# Fitting a helical minibinder to a DUF4102 domain

How can a binder cover exposed hydrophobic side chains while accommodating the charges around them? That was the problem posed by this site on a DUF4102 domain-containing protein from Mesorhizobium sp. A helix and a neighbouring strand presented valines and isoleucines, interspersed with threonines and bordered by acidic and basic residues.

Target sequence: MAHGESAVKITKRTVDAVKANGTDFYVFDSELIGFGIRVRSTGAMSYIVRYRAGSGRSAPVKRVTIAKVGKVTPDQARDVADITRVAEIRGGRLS

Starting binder, 88 residues: DEEEEKEVFRNASLMLIAFLKAVKKGAKDPLKAARKYLEKMPKSKKAKKMAIEYFGEYAELNRGVPVIRDAAEALIKLVEERYKKLEQ

Predicted structure:
């Protein structure tokens, strides 16, 4: 396991290693910025993607929930997250 | 059973991905992109219900995101249409 790093690629092994600890927390993916797992204090886990909706530091942060862990593979969830985020912000100007 | 459930969720996620990619590209008929994966789904009434629940849950979890609601609604209708023909 990597030490001192803030993110690793989310795989089935990564998901299986996640342990609930009585708090709400996130595990973020190293491959797709903003993609991750939301772990509830109850142990419920969902794939999410988080991004700023708009330009600038004041733009609101949005969190889109992709699927509950276990319903799809991590790779499928990442693909859905990527395209869901892009489709949601497609009207904004990137450059 | 578990294998049927996995097959449904795999193809439903592929339908969603294909639909949203088509929307991103400005395609005239994003549902066309999803149909090939729908045809791979098991034909049972249980599979129909699981597919509808998958898209419904996706929309419910993301109620504040119009493109997600629209995608889920369109894909649910496509599932219902296919299984109506199969139920005859």
């Amino acid at each position: 396991m990597a030490h001192g790093e803030s993110a690793v690629k989310i795989t089935k092994r990564t998901v299986d290693a996640v342990k609930a600890n009585g708090t709400d927390f996130y595990v973020f993916d190293s491959e797709l910025i903003g993609f991750g797992i939301r772990v509830r204090s109850t142990g419920a886990m969902s794939y999410i993607v988080r991004y700023r909706a708009g330009s600038g530091r004041s733009a609101p942060v949005k969190r889109v929930t992709i699927a509950k862990v276990g319903k799809v593979t991590p790779d499928q969830a990442r693909d859905v997250a990527d395209i869901t985020r892009v489709a949601e912000i497609r009207g904004g100007r990137l450059s | 059973d578990e294998e049927e459930e996995k097959e449904v969720f795999r193809n439903a996620s592929l339908m969603l991905i294909a639909f949203l990619k088509a929307v991103k590209k400005g395609a005239k008929d994003p549902l066309k992109a999803a149909r090939k994966y729908l045809e791979k789904m098991p034909k049972s009434k249980k599979a129909k219900k699981m597919a509808i629940e998958y898209f419904g849950e996706y929309a419910e979890l993301n109620r504040g995101v119009p493109v997600i609601r629209d995608a889920a609604e369109a894909l649910i209708k496509l599932v219902e249409e296919r299984y109506k023909k199969l139920e005859q």

All structures and effects on binding were computed predictions, and none was measured. In the starting model, binder helix 1 lay along the target helix, helix 3 met the strand, and the following loop and helix 4 reached both. Each round edited the running best, initially this design. Target residues are marked as such below, and all others belong to the binder.

## Along the target helix and its neighbouring lysines

Round 1 tried K21→D + I68→R. K21 had rested against target I83, and I68 against target V64 and T84. The variant was less likely to bind, by the model, and was dropped. It had no reliable pose to inspect. A charged arginine may have suited the compact site at 68 poorly, though the shorter, acidic residue at 21 could also have contributed.

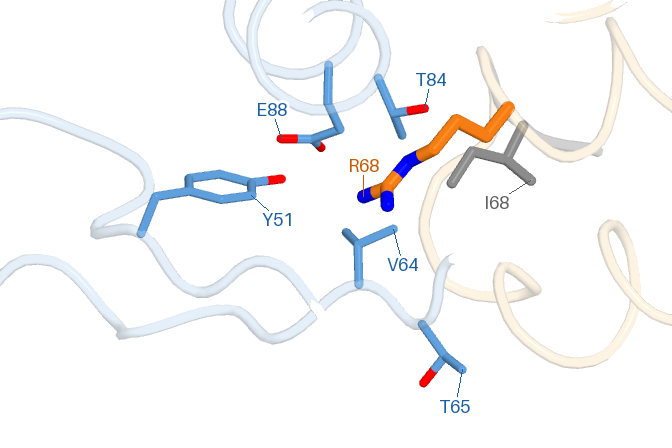
I68→R overlaid on the earlier pose, with the old side chain gray, the new one orange, and target Y51, V64, T65, T84 and E88 blue. Only one of the repeated predictions is pictured each time, with dashes for its possible hydrogen bonds; the text follows the consensus of the predictions, so the two can differ.

Round 2 made I17→W in helix 1, where isoleucine had packed against target D79 and V80. The model judged binding less likely than for the starting design. It could not place the variant with confidence, perhaps because the broad indole ring did not fit between the two helices.

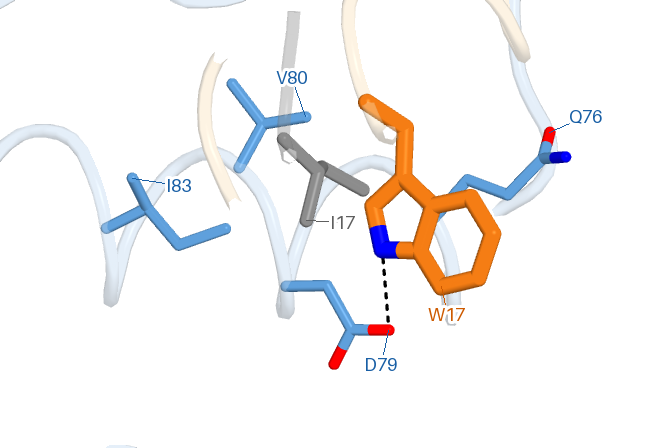
I17→W beside target Q76, D79, V80 and I83.

In round 3, E57→R reversed the charge of a helix 3 residue that had formed salt bridges with target K68 and K71. The predicted chance of binding fell. No dependable pose emerged, but repulsion between the arginine and those lysines was a plausible cause.

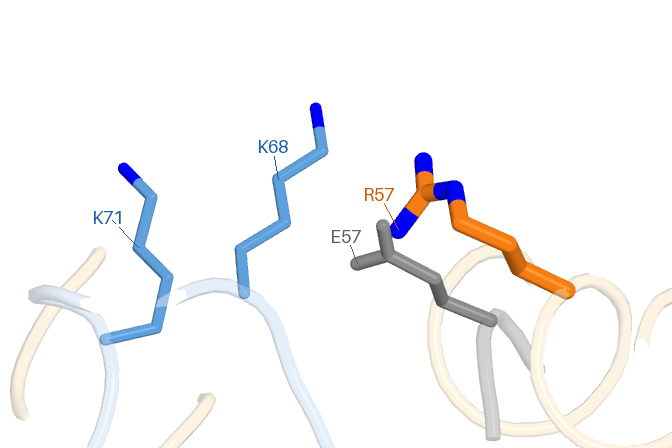
E57→R with target K68 and K71.

Round 4 returned to the isoleucine lying on target D79 and V80, with I17→L. This variant came out less likely to bind in the model, and its placement was uncertain. Leucine has the same volume as isoleucine but branches farther from the backbone. Together with the tryptophan result, this suggested that shape mattered here as well as hydrophobicity.

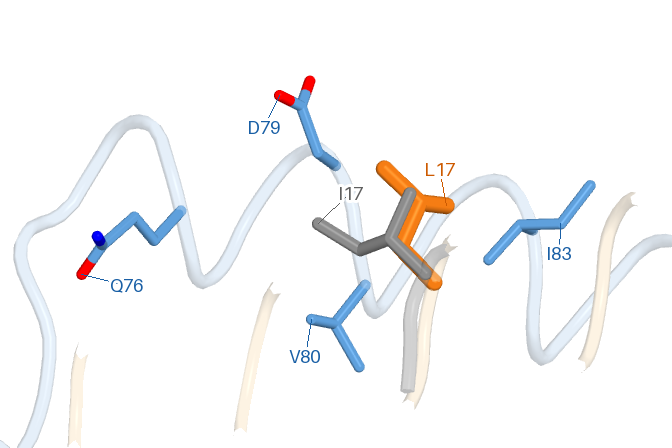
I17→L overlaid on the earlier pose, near target D79, V80 and I83.

Round 5 tested I68→T, at the helix 4 contact with target V64 and T84. Binding became less likely, by the model, leaving the starting design as the running best. The complex was too uncertain to read. Threonine keeps the branching of isoleucine but is smaller and more polar, so the site probably needed more nonpolar surface.

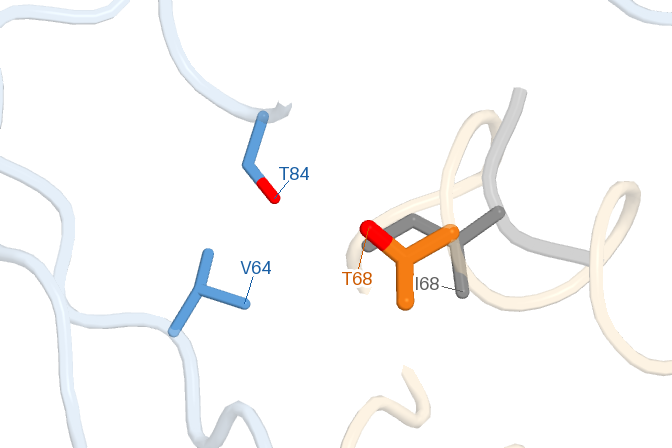
I68→T facing target V64 and T84.

## The strand edge and the hydrophobic centre

Round 6 combined R10→N + E57→F + L61→A. R10 had grazed target Q76, E57 had paired with the target lysines, and L61 had leaned on target T65. The model found the variant about as likely to bind as the running best, and it was not kept. N10 hydrogen-bonded to target Q76, F57 lay across target T65, A67 and K68, and A61 still reached target T65. The new contacts may have offset the lost salt bridges.

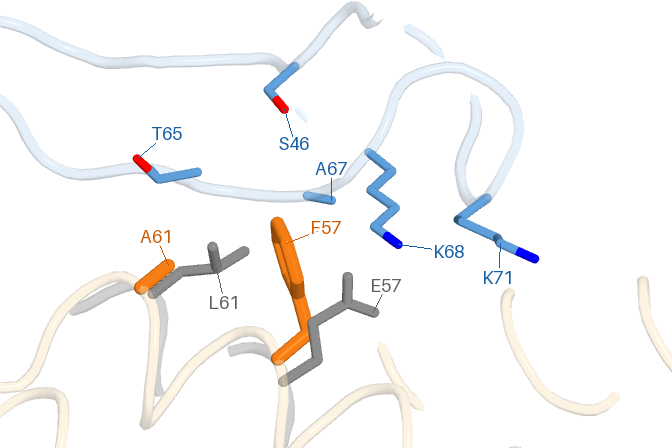
E57→F + L61→A near target T65, A67, K68 and K71.

Round 7 added one aromatic hydroxyl and removed another, with F9→Y + Y58→F. F9 had touched target K71, while Y58 had packed against target I66 and hydrogen-bonded to target T84. By the model, this pair was more likely to bind, and it became the running best. Both rings kept their packing partners, the hydrogen bond disappeared, and K24 gained contact with target R90. Burying a hydroxyl at 58 may have cost more than its bond repaid, but neither edit was tested alone.

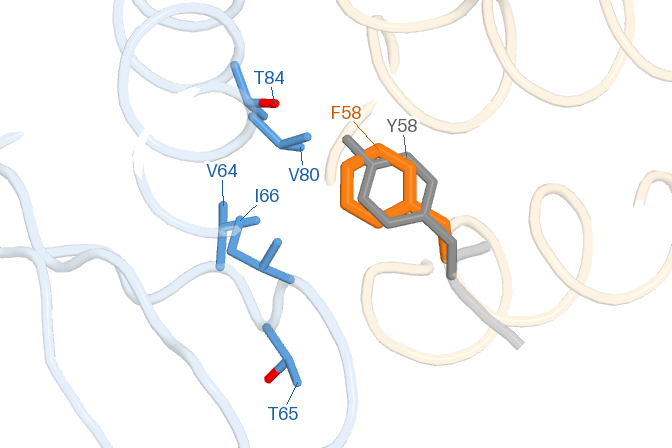
Y58→F among target V64, I66, V80 and T84.

Round 8 made L20→I in helix 1, where leucine had spanned target I83, T84 and A87. The edit lowered the modelled likelihood of binding and was discarded. I20 retained only target I83, while V65 lost target E88 and I68 lost target V64. Branching nearer the backbone probably shortened the side chain's reach across the target helix.

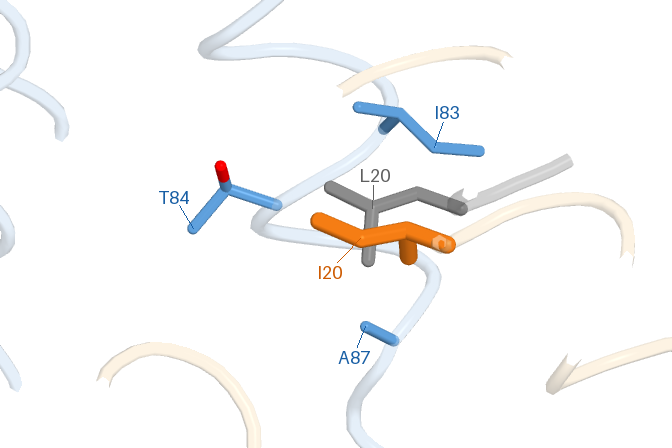
L20→I against target I83, T84 and A87.

Round 9 brought Y9→N + F58→I + L78→F. Y9 had contacted target K71 and F58 target I66, whereas L78 in helix 4 had no consistent target partner. The model rated the result far less likely to bind and offered no trustworthy pose. Removing both interface rings may have left gaps, or the larger residue at 78 may have disturbed the binder's fold.

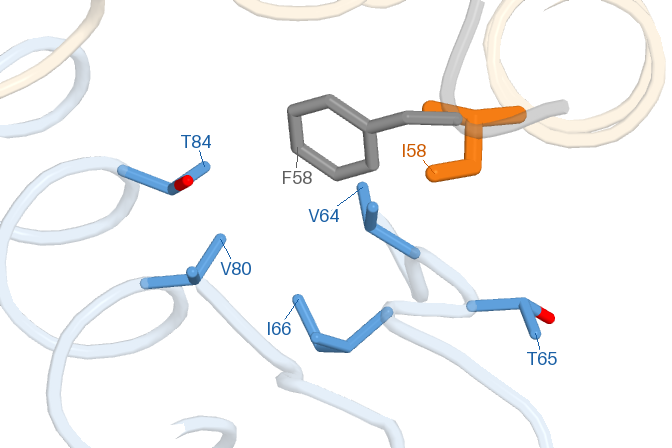
F58→I with target V64, I66, V80 and T84.

In round 10, S13→I enlarged a helix 1 serine that had only brushed target V72 and V80. Binding was predicted to be less likely. I13 did pack against target V72, but I17 lost target D79, K24 lost target R90, and E57 lost its salt bridge to target K71. The added bulk seemed to gain a local contact by shifting the rest of the interface.

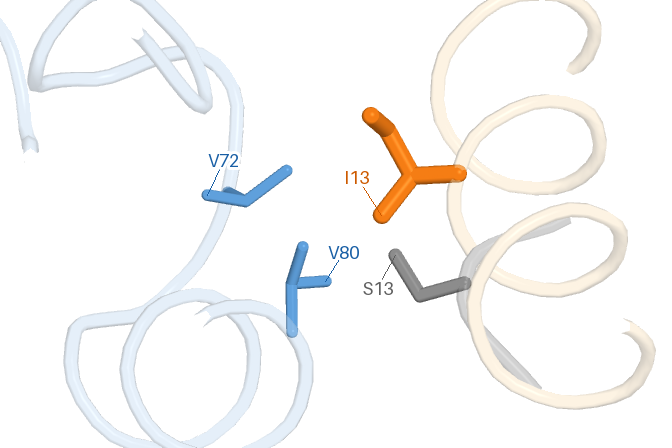
S13→I next to target V72 and V80.

## The charged rim

Round 11 introduced K24→R + K48→R + V65→S. K24 had packed against target V86 and R90, with a backbone hydrogen bond to the latter. K48 had no regular target contact, and V65 in the loop had rested on target E88. The variant was more likely to bind, by the model, and all three edits were carried forward.

S65 now hydrogen-bonded to target E88, and R24 kept target V86 and the backbone bond. F58 gained target V64, and I68 replaced V67 in packing against target E88. A hydroxyl plausibly suited that carboxylate better than valine's methyl groups had, although the credit could not be divided among the edits.

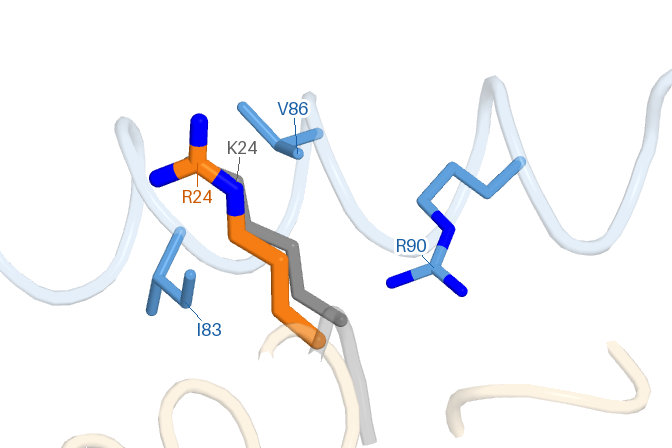
K24→R beside target I83, V86 and R90.

Round 12 tried R24→Y + E57→R + I68→L. R24 had met target V86 and R90, E57 had paired with target K71, and I68 had touched target V64, T84 and E88. The computed chance of binding dropped sharply, and no clear pose remained. The charge reversal had already been unfavorable alone, and the altered shapes at 24 and 68 may have added to the cost.

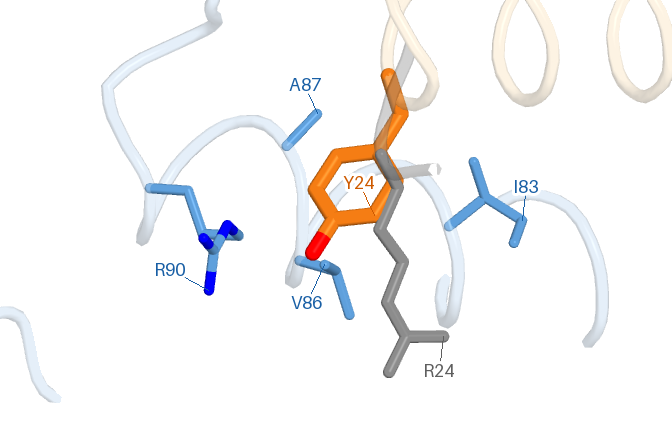
R24→Y near target I83, V86, A87 and R90.

Round 13 paired R10→E + E57→L, replacing the residues that had packed against target Q76 and bridged to target K71, respectively. The model considered this design far less likely to bind and could not settle its position. Both sites had tolerated change in round 6, so the particular replacements probably mattered. E10 may have been repelled by target D79, and leucine may have covered the strand less well than phenylalanine.

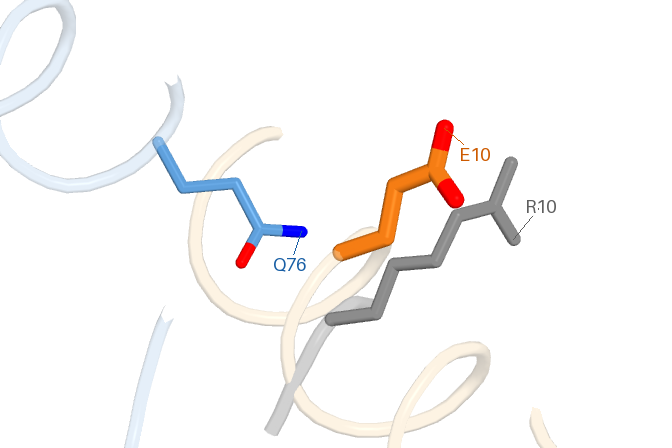
R10→E with target Q76.

## Packing across the helices and the loop

Round 14 applied S13→N + K21→W + F58→L. S13 had skimmed target V72, Q76 and V80, K21 had lain on target I83, and F58 had covered target V64 and I66. Binding was much less likely in the prediction. N13 met target Q76 and W21 kept target I83, but L58 held only target I66. L16 and V67 gained contacts, while L20 lost target T84 and I68 lost target E88. Leucine may have underfilled the ring's space, though either helix 1 edit could also have hurt.

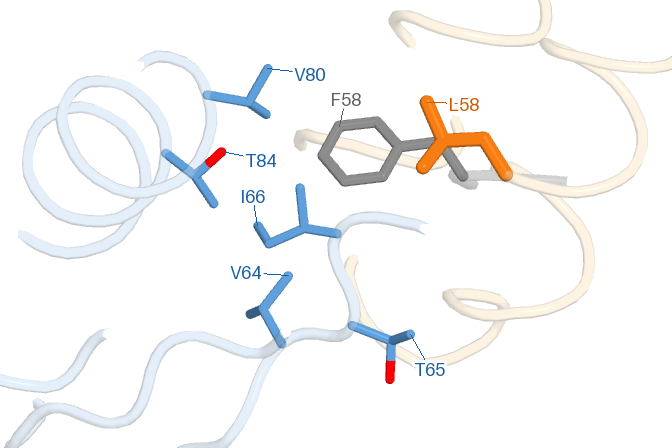
F58→L among target V64, I66, V80 and T84.

Round 15 tested Y9→W + F58→M + L61→I. Y9 had touched target K71, F58 target V64 and I66, and L61 target T65. By the model, the combination was far less likely to bind. W9 and I61 kept their partners, but M58 scarcely reached target I66. Among other shifts, L20 lost target T84 and N62 lost target V64. A flexible methionine seemed a poor substitute for a flat ring, although its effect was not isolated.

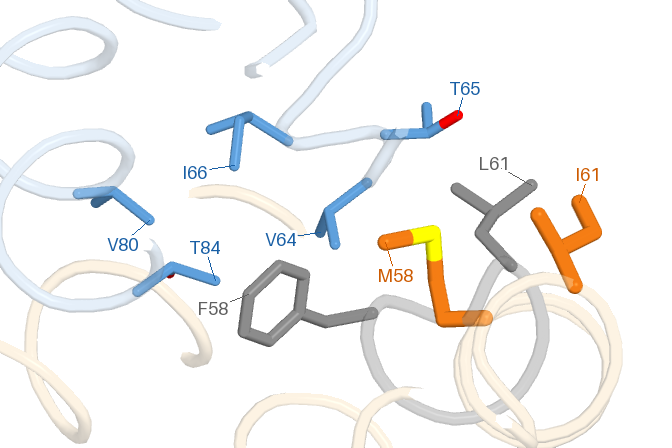
F58→M + L61→I beside target V64, T65, I66 and T84.

Round 16 made A72→G at a helix 4 position with no lasting target contact. The modelled likelihood of binding fell steeply. G72 also had no steady partner, yet L20 lost target T84, both F58 and I68 lost target V64, and F19 gained target L94. Glycine tends to destabilize helices, so the edit probably loosened the support behind the interface.

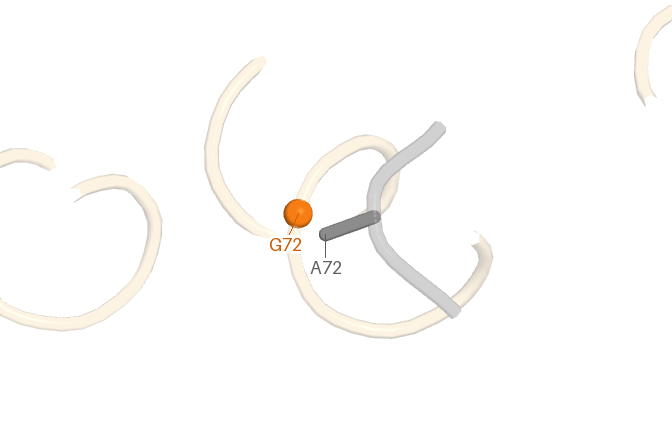
A72→G, with no target residue near enough to be drawn.

Round 17 combined R10→F + N62→Q. R10 had packed against target Q76, while N62 in the loop had touched target V64 and hydrogen-bonded to the backbone of target T65. The model made binding far less likely and left the pose unresolved. Glutamine's extra methylene may have carried the amide past its backbone partner, and phenylalanine may have suited the polar rim poorly.

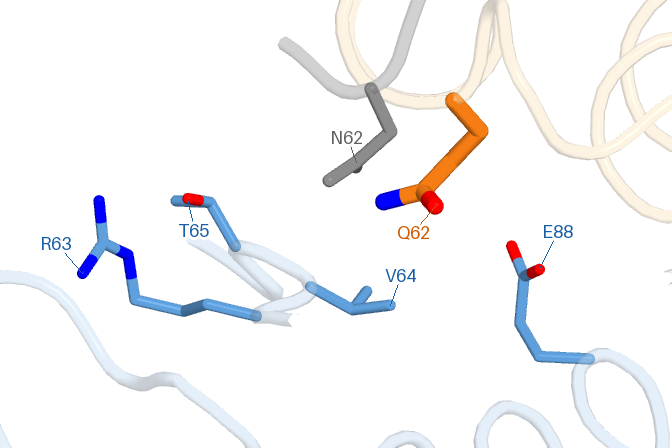
N62→Q overlaid on the earlier pose, near target R63, V64, T65 and E88.

In round 18, L16→I changed a helix 1 residue that had only lightly touched target V80. The variant was more likely to bind, by the model, and took over as the running best. I16 made the same glancing contact, while F58 lost target V64 and I68 lost target E88. The contacts did not explain the gain.

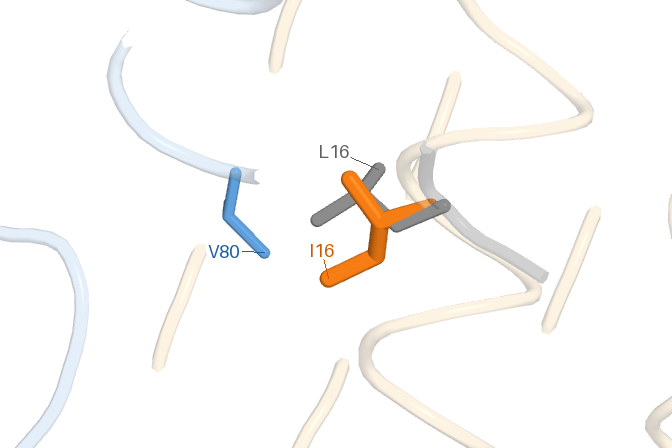
L16→I next to target V80.

Round 19 tried S13→I + Y54→F + I68→A. S13 had grazed target V72 and V80, Y54 had brushed target A67, K71 and V72, and I68 had packed against target V64 and T84. The design was predicted to be far less likely to bind, with no credible pose. Earlier single edits pointed to crowding at 13 and lost packing at 68 as likely causes, leaving the role of F54 unknown.

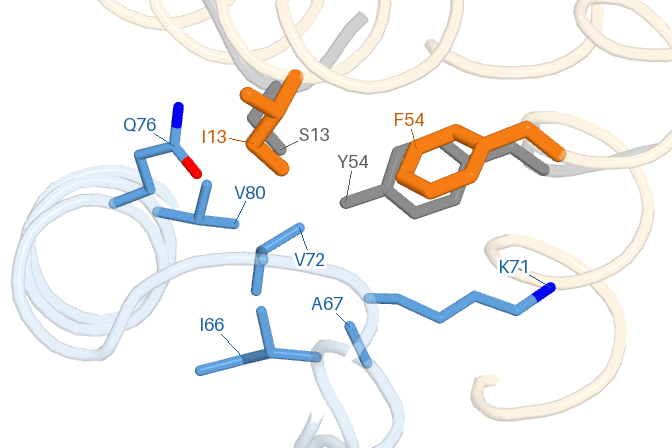
S13→I + Y54→F near target A67, K71, V72 and V80.

## The assembled interface

The overall best came from round 18 and carried F9→Y + L16→I + K24→R + K48→R + Y58→F + V65→S. It was far more likely to bind than the starting design, by the model, and its interface was confidently predicted.

Final binder sequence: DEEEEKEVYRNASLMIIAFLKAVRKGAKDPLKAARKYLEKMPKSKKARKMAIEYFGEFAELNRGSPVIRDAAEALIKLVEERYKKLEQ

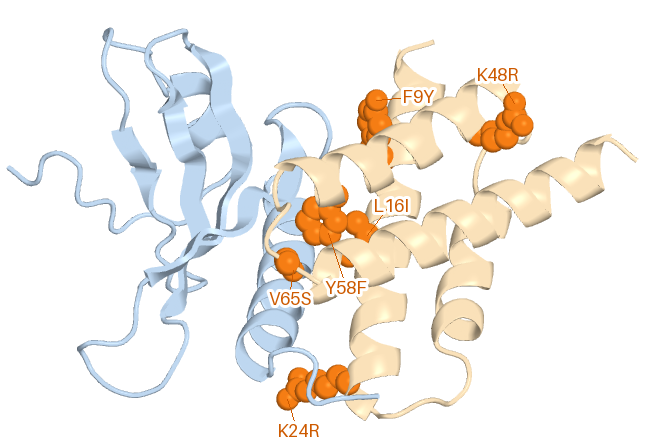
The final complex, with the target pale blue, the binder pale orange, and side chains that differ from the start as orange spheres.

The predictions favored a closely fitted hydrophobic centre: I17 on target D79, V80 and I83, L20 on target I83 and T84, F58 on target I66, and I68 on target V64 and T84. Even exchanging leucine and isoleucine mattered, with isoleucine preferred at 16 and 17 and leucine at 20. An aromatic ring at 58 also appeared important, though that evidence came from combined edits.

Around this centre, the favored design placed Y9 against target K71, E57 by target K68 and K71, the short amide of N62 on the backbone of target T65, and the hydroxyl of S65 at target E88. R24 packed against target V86 but sat near the like charge of target R90, so its own benefit remained uncertain.

The predictions argued against a positive charge at 57, extra bulk at 13 or 17, a smaller or polar side chain at 68, and glycine at 72 in the helix supporting the interface.